The binder covers a surface of a metallophosphoesterase family protein from Erysipelotrichaceae that includes two helical stretches, the acidic loop between them, and neighboring loops bearing histidines and phenylalanines. It is a minibinder of 66 residues that meets this surface with its strands and loops. All structures here are predictions, and every effect on binding is computed from them rather than measured.

Target sequence: MKRILLISDSHGEQARVRRIRRMHASMDVCIHLGDIGFDPKRLRGFYIVQGNHDPASYGLVQQQILELEGCRILLLHGHQLEMEAAAAMQGRADEEDTYAAFLRQIEIAGARRARACGCQALFHGHTHMRLDQEVEGVRILNPGSLFFNREEALASYACVDLDNGQIRCQFHLLPLPHN

Starting binder, the initial lead: MRYFTFEELKDMTLDEIIELLKKYGYPPTYTFSLTDKKTGSKRYAIALDGYLFIIIDENGKLIKLR

Computed backbone of the complex, before any changes:
Amino acid sequence: MKRILLISDSHGEQARVRRIRRMHASMDVCIHLGDIGFDPKRLRGFYIVQGNHDPASYGLVQQQILELEGCRILLLHGHQLEMEAAAAMQGRADEEDTYAAFLRQIEIAGARRARACGCQALFHGHTHMRLDQEVEGVRILNPGSLFFNREEALASYACVDLDNGQIRCQFHLLPLPHN
Amino acid sequence: MRYFTFEELKDMTLDEIIELLKKYGYPPTYTFSLTDKKTGSKRYAIALDGYLFIIIDENGKLIKLR
Repeated sequence: MKRILLISDSHGEQARVRRIRRMHASMDVCIHLGDIGFDPKRLRGFYIVQGNHDPASYGLVQQQILELEGCRILLLHGHQLEMEAAAAMQGRADEEDTYAAFLRQIEIAGARRARACGCQALFHGHTHMRLDQEVEGVRILNPGSLFFNREEALASYACVDLDNGQIRCQFHLLPLPHN
Repeated sequence: MRYFTFEELKDMTLDEIIELLKKYGYPPTYTFSLTDKKTGSKRYAIALDGYLFIIIDENGKLIKLR
């Protein structure tokens, strides 16, 4: 069994990341899915992918594949998926749930990208919305944002257990950072 | 990063909204067309760095902020 600390979209919350890391010091793997907001040297030992707000000077990779405990997992921030989602939405009737439909198209695009890479799972951020869902045979996890989640007025991260091809996710909810 | 509400933006022109959101780091990334189910008139959804999502009517009036 491998245990993962999964965080994303910290947007400058360095002290919060440090506290969470300390609280979960026994994790086998630490992952930051992008939009860091502080020097990534403060994330030594993390697997990191570039978010759309991360400067190119950070030298981060756009995506990675993590292979652990019989799981092959695509790591991606998720901003890359918006083009396919927008194309899928073109010409639709505007309904009360149009935003939810756009988000679903992001996840469909993500699932298809994961499958094209031979991955059974996708971990992504970007949307600031917690997700644990199967889409087109791909397990998709989004830990939400350490700064602010849309529609919940809370922050979050996830602890993930990998065991013999099984993925178990537990979300941890936090208050919004003090301003 | 700054949170925005519909009430803050509702009386602004589209150009004013886009310039304000760009100033706070939310440039428009992708736009797609929609139709108003009731009237058949055009609407446009604008993704702003995937972070904010607005819908405007054919005259550029703000309809939704998500």

Swap in K37->I and the design ends up a weaker predicted binder. This binder loop lysine forms a salt bridge with target E95, whereas isoleucine only grazes target A93 and D94. Hydrogen bonds from binder T29 to target E82 and binder Y51 to target H128 also disappear, so the cost may extend beyond the missing charge.

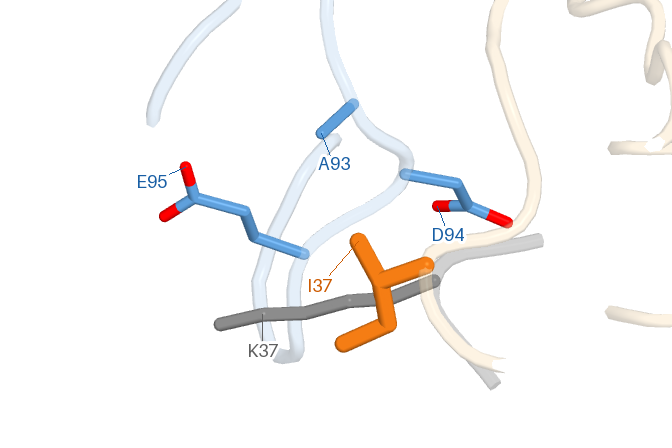
K37->I beside target A93, D94 and E95, with the old side chain gray, the new one orange and target residues blue. Here and below, any dashes link polar atoms that lie close in one sampled model; only those that persist from model to model count as bonds in the text.

If Y3->V is engineered into this binder, the target is expected to find it an essentially unchanged partner. Either side chain rests against target F148 from the binder's N-terminal loop, suggesting that this contact needs no aromatic ring. The current lead keeps tyrosine.

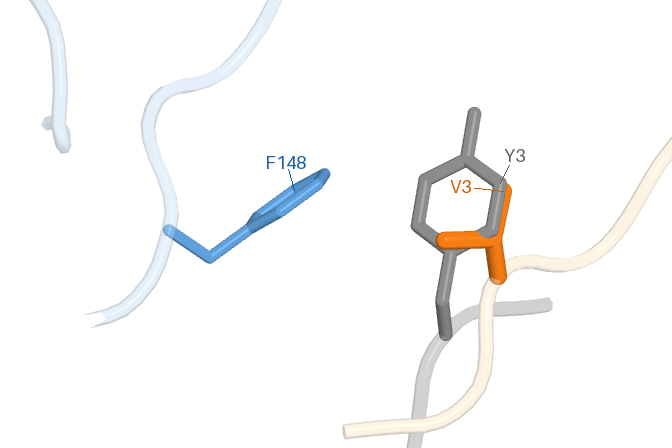
Y3->V next to target F148.

Following T31->I + L34->Y, modelled binding is worse than with the current lead. In the binder's first strand, L34 lies against target R92, D94 and T98, while tyrosine retains only T98. Binder position 31 loses a faint touch on target Q90, and binder T35 loses its backbone pairing with target D94. The bulky ring may displace the strand, though neither mutation is tested alone.

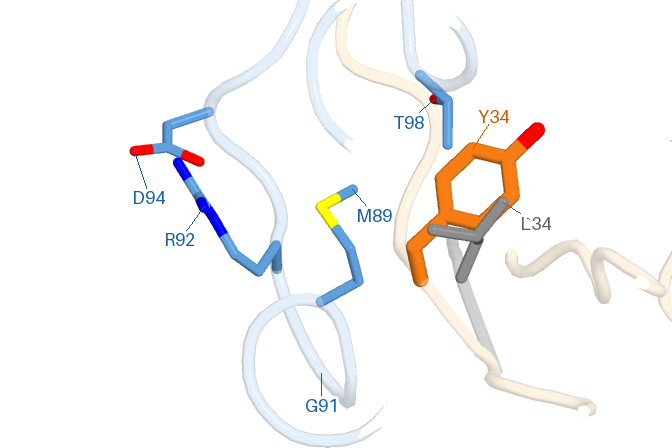
L34->Y among target M89, G91, R92, D94 and T98.

Swap in F53->H and predicted binding stays about level with the current lead. On the binder's third strand, histidine contacts target T98, Y99 and F102 just as phenylalanine does. One flat ring apparently substitutes for another despite the added polarity, and the mutation is not kept.

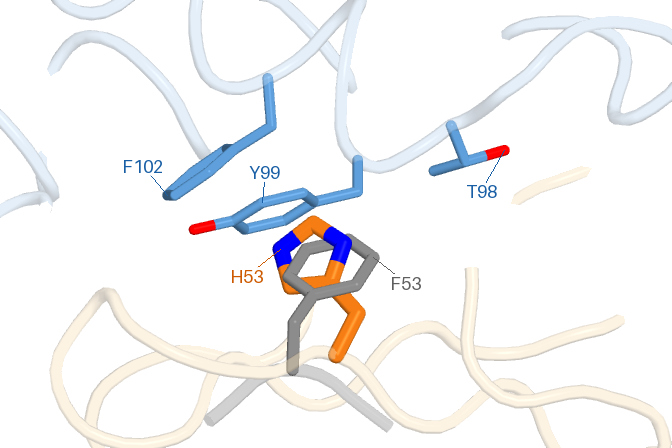
F53->H facing target T98, Y99 and F102.

With F53->M built in, the target is predicted to find the binder a tighter partner. Methionine still meets target Y99 and F102, while binder F32 picks up target T98. Binder Y51 gains contact with target R150 but loses its hydrogen bond to target H128. A flexible hydrophobic chain may fit these helical aromatics better than either ring. This variant becomes the current lead.

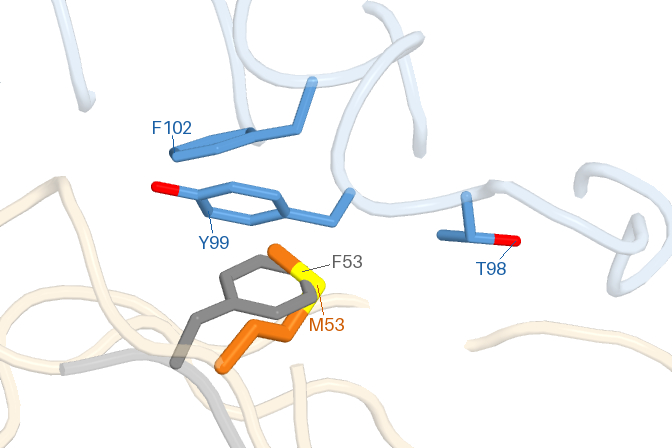
F53->M facing target T98, Y99 and F102.

Following D49->E + G50->A, the target is expected to be bound about as well as by the current lead. In this binder loop, glutamate preserves the hydrogen bonds to target N52 and H53 and adds a backbone bond to target H126, while alanine leans on target E82. The added contacts bring no clear benefit, and neither mutation carries forward.

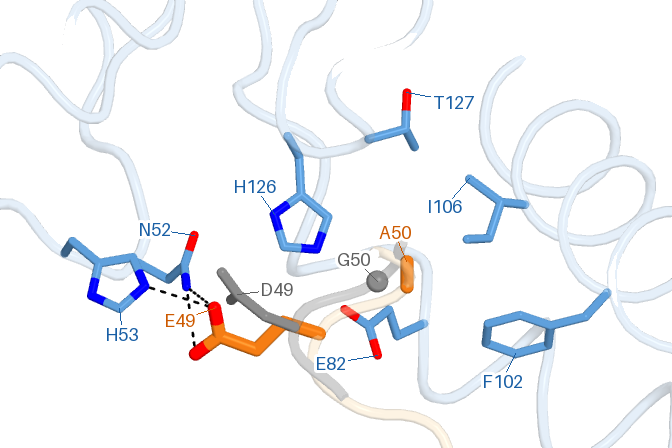
D49->E + G50->A with nearby target residues, including N52, H53, E82 and H126.

Swap in Y30->V and the model yields a stronger binder. Valine keeps this first-strand position against target E82, M83 and A86 and also reaches target F102. Its compact, branched shape suits a strand and may let the helices sit more snugly. The current lead now carries V30 and M53.

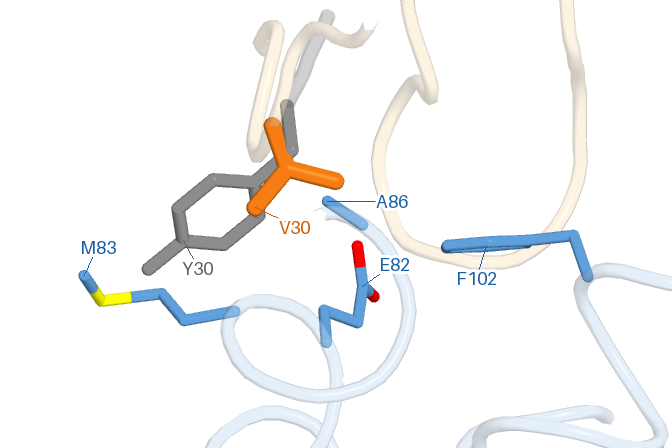
Y30->V against target E82, M83, A86 and F102.

If I55->M is introduced, the target is expected to find the binder a looser partner. Both side chains touch target T98 from the third strand, but binder R43 loses its contacts with target D94, and binder S33 loses a hydrogen bond to target G91. The longer, unbranched chain may unsettle its surroundings. Isoleucine stays.

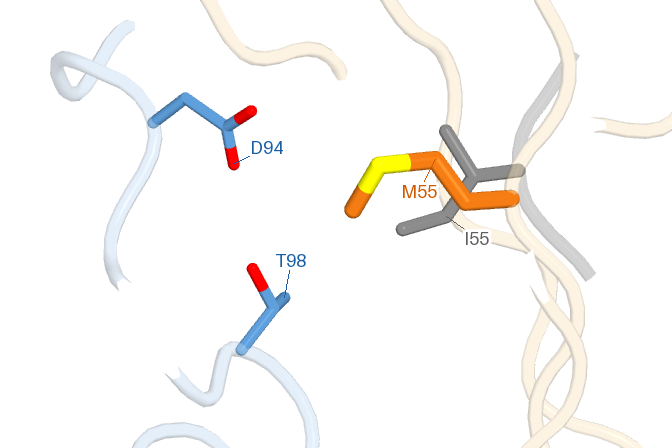
I55->M near target D94 and T98.

Following V30->Y + D49->N, computed binding falls below that of the current lead. Restoring tyrosine gives up target F102, while asparagine keeps the hydrogen bonds to target N52 and H53 but sits less closely against that histidine. Undoing the earlier gain probably contributes, leaving the effect of the removed charge unresolved.

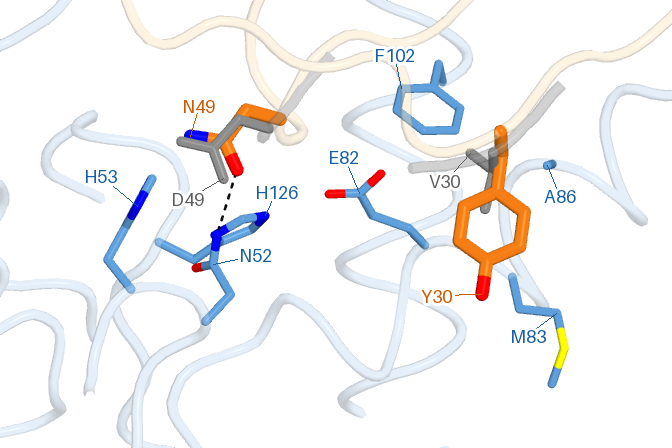
V30->Y + D49->N with target residues including N52, H53, E82, A86 and F102.

Swap in Y3->N and the variant is predicted to bind much like the current lead. In this background binder Y3 has no persistent partner, and asparagine merely brushes target F148, so there seems little to lose or gain. Tyrosine remains.

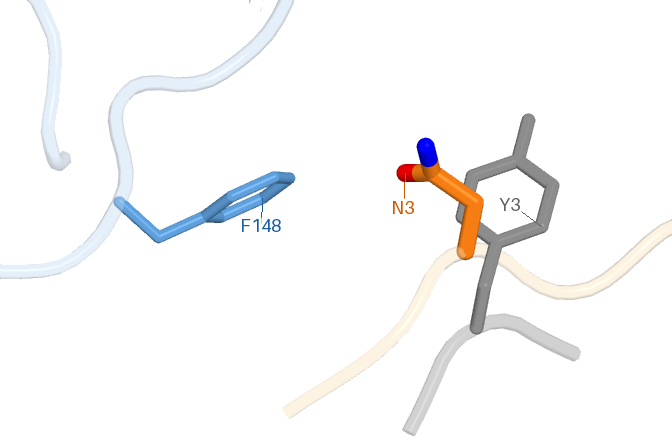
Y3->N near target F148.

If T29->S is engineered in, the target should, by prediction, find an equivalent partner. Serine preserves the first strand's hydrogen bond to target E82 while giving up threonine's close packing there. The hydroxyl appears to matter more than the methyl group. The current lead is unchanged.

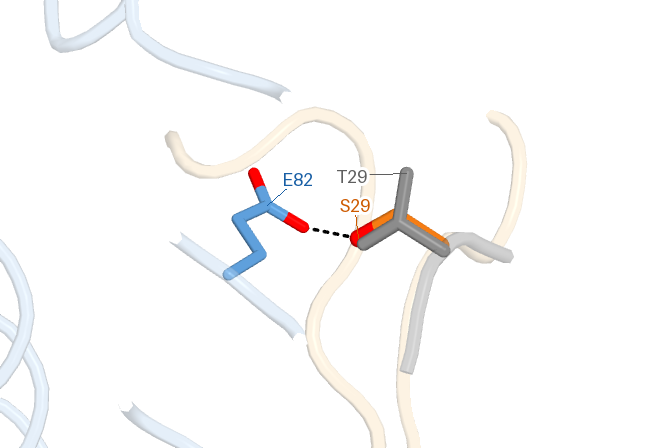
T29->S beside target E82.

Following G25->L + S33->T, the target is predicted to be bound less well. Leucine loses glycine's slight contact with target H53. Threonine keeps the first strand's backbone pairing with target G91 and presses on target Q90, but drops serine's side-chain bond to G91. Binder residues 26 to 28 gain contacts, while hydrogen bonds from binder T29 to target E82 and binder Y51 to target Y99 vanish. This suggests an unfavorable shift, which either mutation could cause.

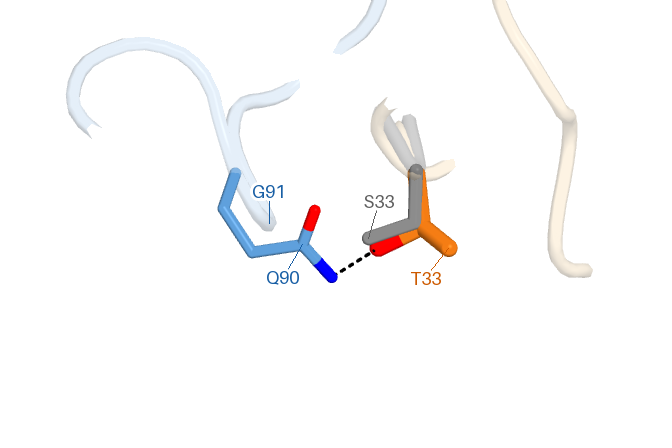
S33->T alongside target Q90 and G91.

Swap in R43->H and modelled affinity ends up about the same. The salt bridge from the binder's second strand to target D94 becomes a hydrogen bond, so a full positive charge seems dispensable here. The current lead retains arginine.

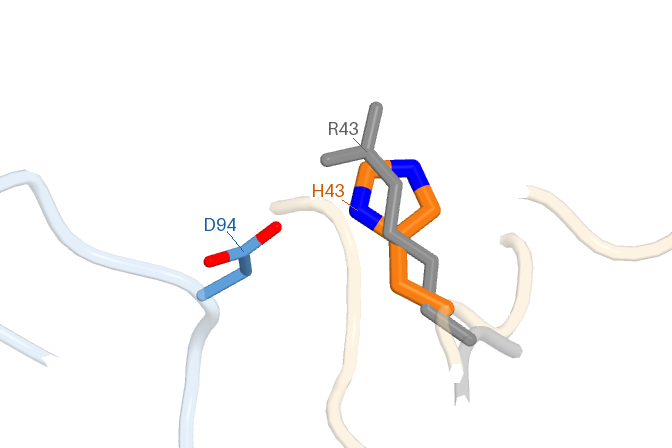
R43->H opposite target D94.

With A47->V + Y51->Q built in, the target is predicted to find the binder a far tighter partner. Valine offers target F102 a larger hydrophobic surface from the second strand. On the third, glutamine trades tyrosine's contacts with target F148 and R150 for a place against target T127 and H128, hydrogen bonding to the histidine. Target R150 now bonds with binder Y26 and the backbone of binder R2, and binder M1 reaches target L176. A slimmer polar side chain may suit the histidine loop and allow this rearrangement, but the credit belongs to the pair. Both mutations join the current lead.

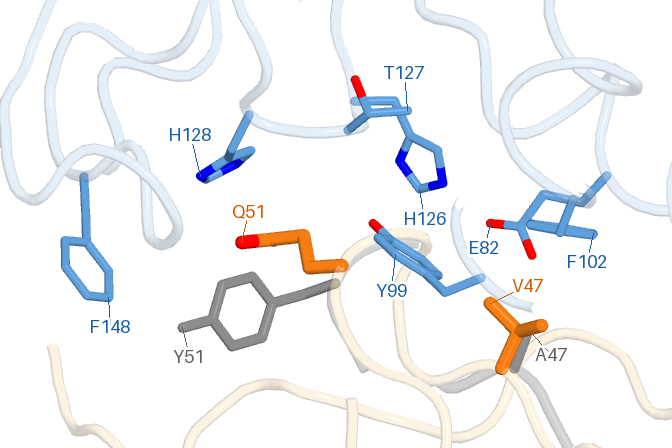
A47->V + Y51->Q amid target residues including Y99, F102, T127, H128 and F148.

Following G50->A + I55->V, expected binding roughly matches the current lead. Alanine settles against target H126 and T127 but loses the loop's backbone bond to target E82. Valine, like isoleucine in this background, only skims target D94. Gains and losses may cancel, and the pair is set aside.

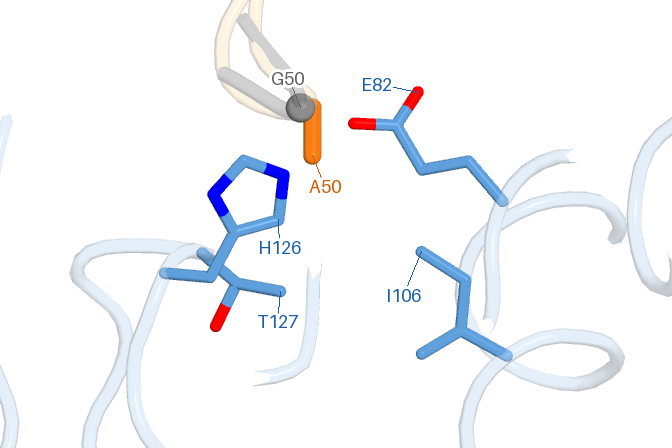
G50->A among target E82, I106, H126 and T127.

Swap in R43->W and the binder ends up with much the same predicted strength. Tryptophan lies against target D94 without a salt bridge, and binder K37 also loses its bridge to target E95. Neither charge pair seems essential in this background. Arginine stays in the current lead.

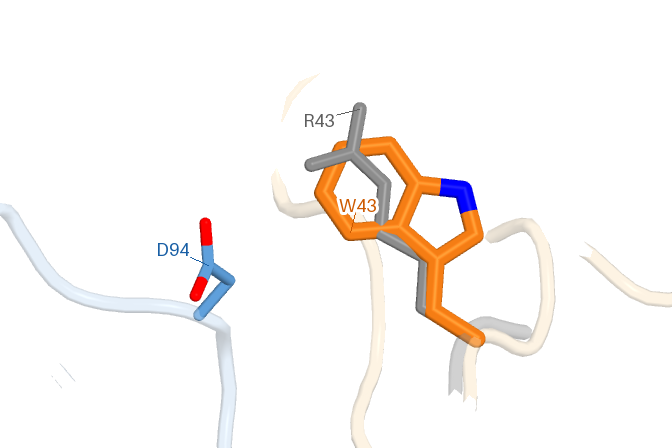
R43->W opposite target D94.

If M1->I is introduced, the target is expected to find the binder a comparable partner. At the binder's N-terminus, isoleucine covers target F147, F148 and L176 as methionine does, suggesting that this patch accepts either hydrophobic shape. The mutation is not adopted.

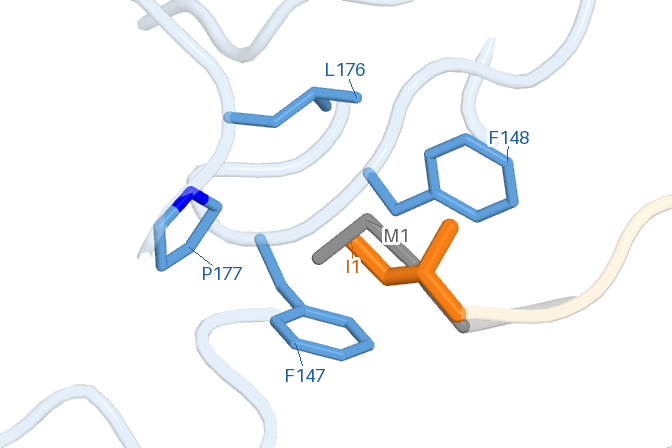
M1->I by target F147, F148, L176 and P177.

The best design overall carries Y30->V + A47->V + Y51->Q + F53->M. It is predicted to bind far better than the starting binder, and its interface is modelled with confidence.

Final sequence: MRYFTFEELKDMTLDEIIELLKKYGYPPTVTFSLTDKKTGSKRYAIVLDGQLMIIIDENGKLIKLR

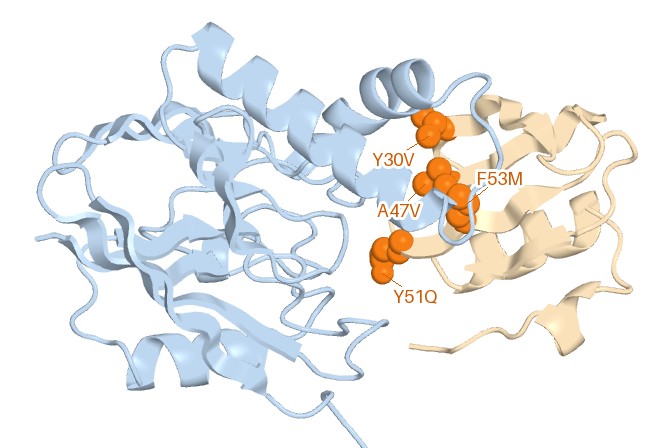
The final complex, with the target pale blue, the binder pale orange and side chains that differ from the start as orange spheres.

Against this target, the predictions favor compact or flexible hydrophobic side chains around target F102: valine at binder position 30 and methionine at 53, alongside the retained binder F32. They strongly favor valine at binder position 47 together with glutamine at 51, which supplies a polar partner for target H128.

A polar network accompanies this core. Binder S33 and T35 pair with the target backbone at G91, R92 and D94, and binder D49 hydrogen bonds to target N52 and H53. A small hydroxyl side chain at binder position 29 serves target E82, a bond missing from several variants with weaker predicted binding. Binder positions 1, 3 and 43 tolerate the replacements tried without improving.

On the binder, the predictions argue against isoleucine in place of K37, methionine at 55 and tyrosine at 30. They also disfavor added bulk in and near the first strand, as in T31->I + L34->Y and G25->L + S33->T, where new contacts come at the expense of existing hydrogen bonds.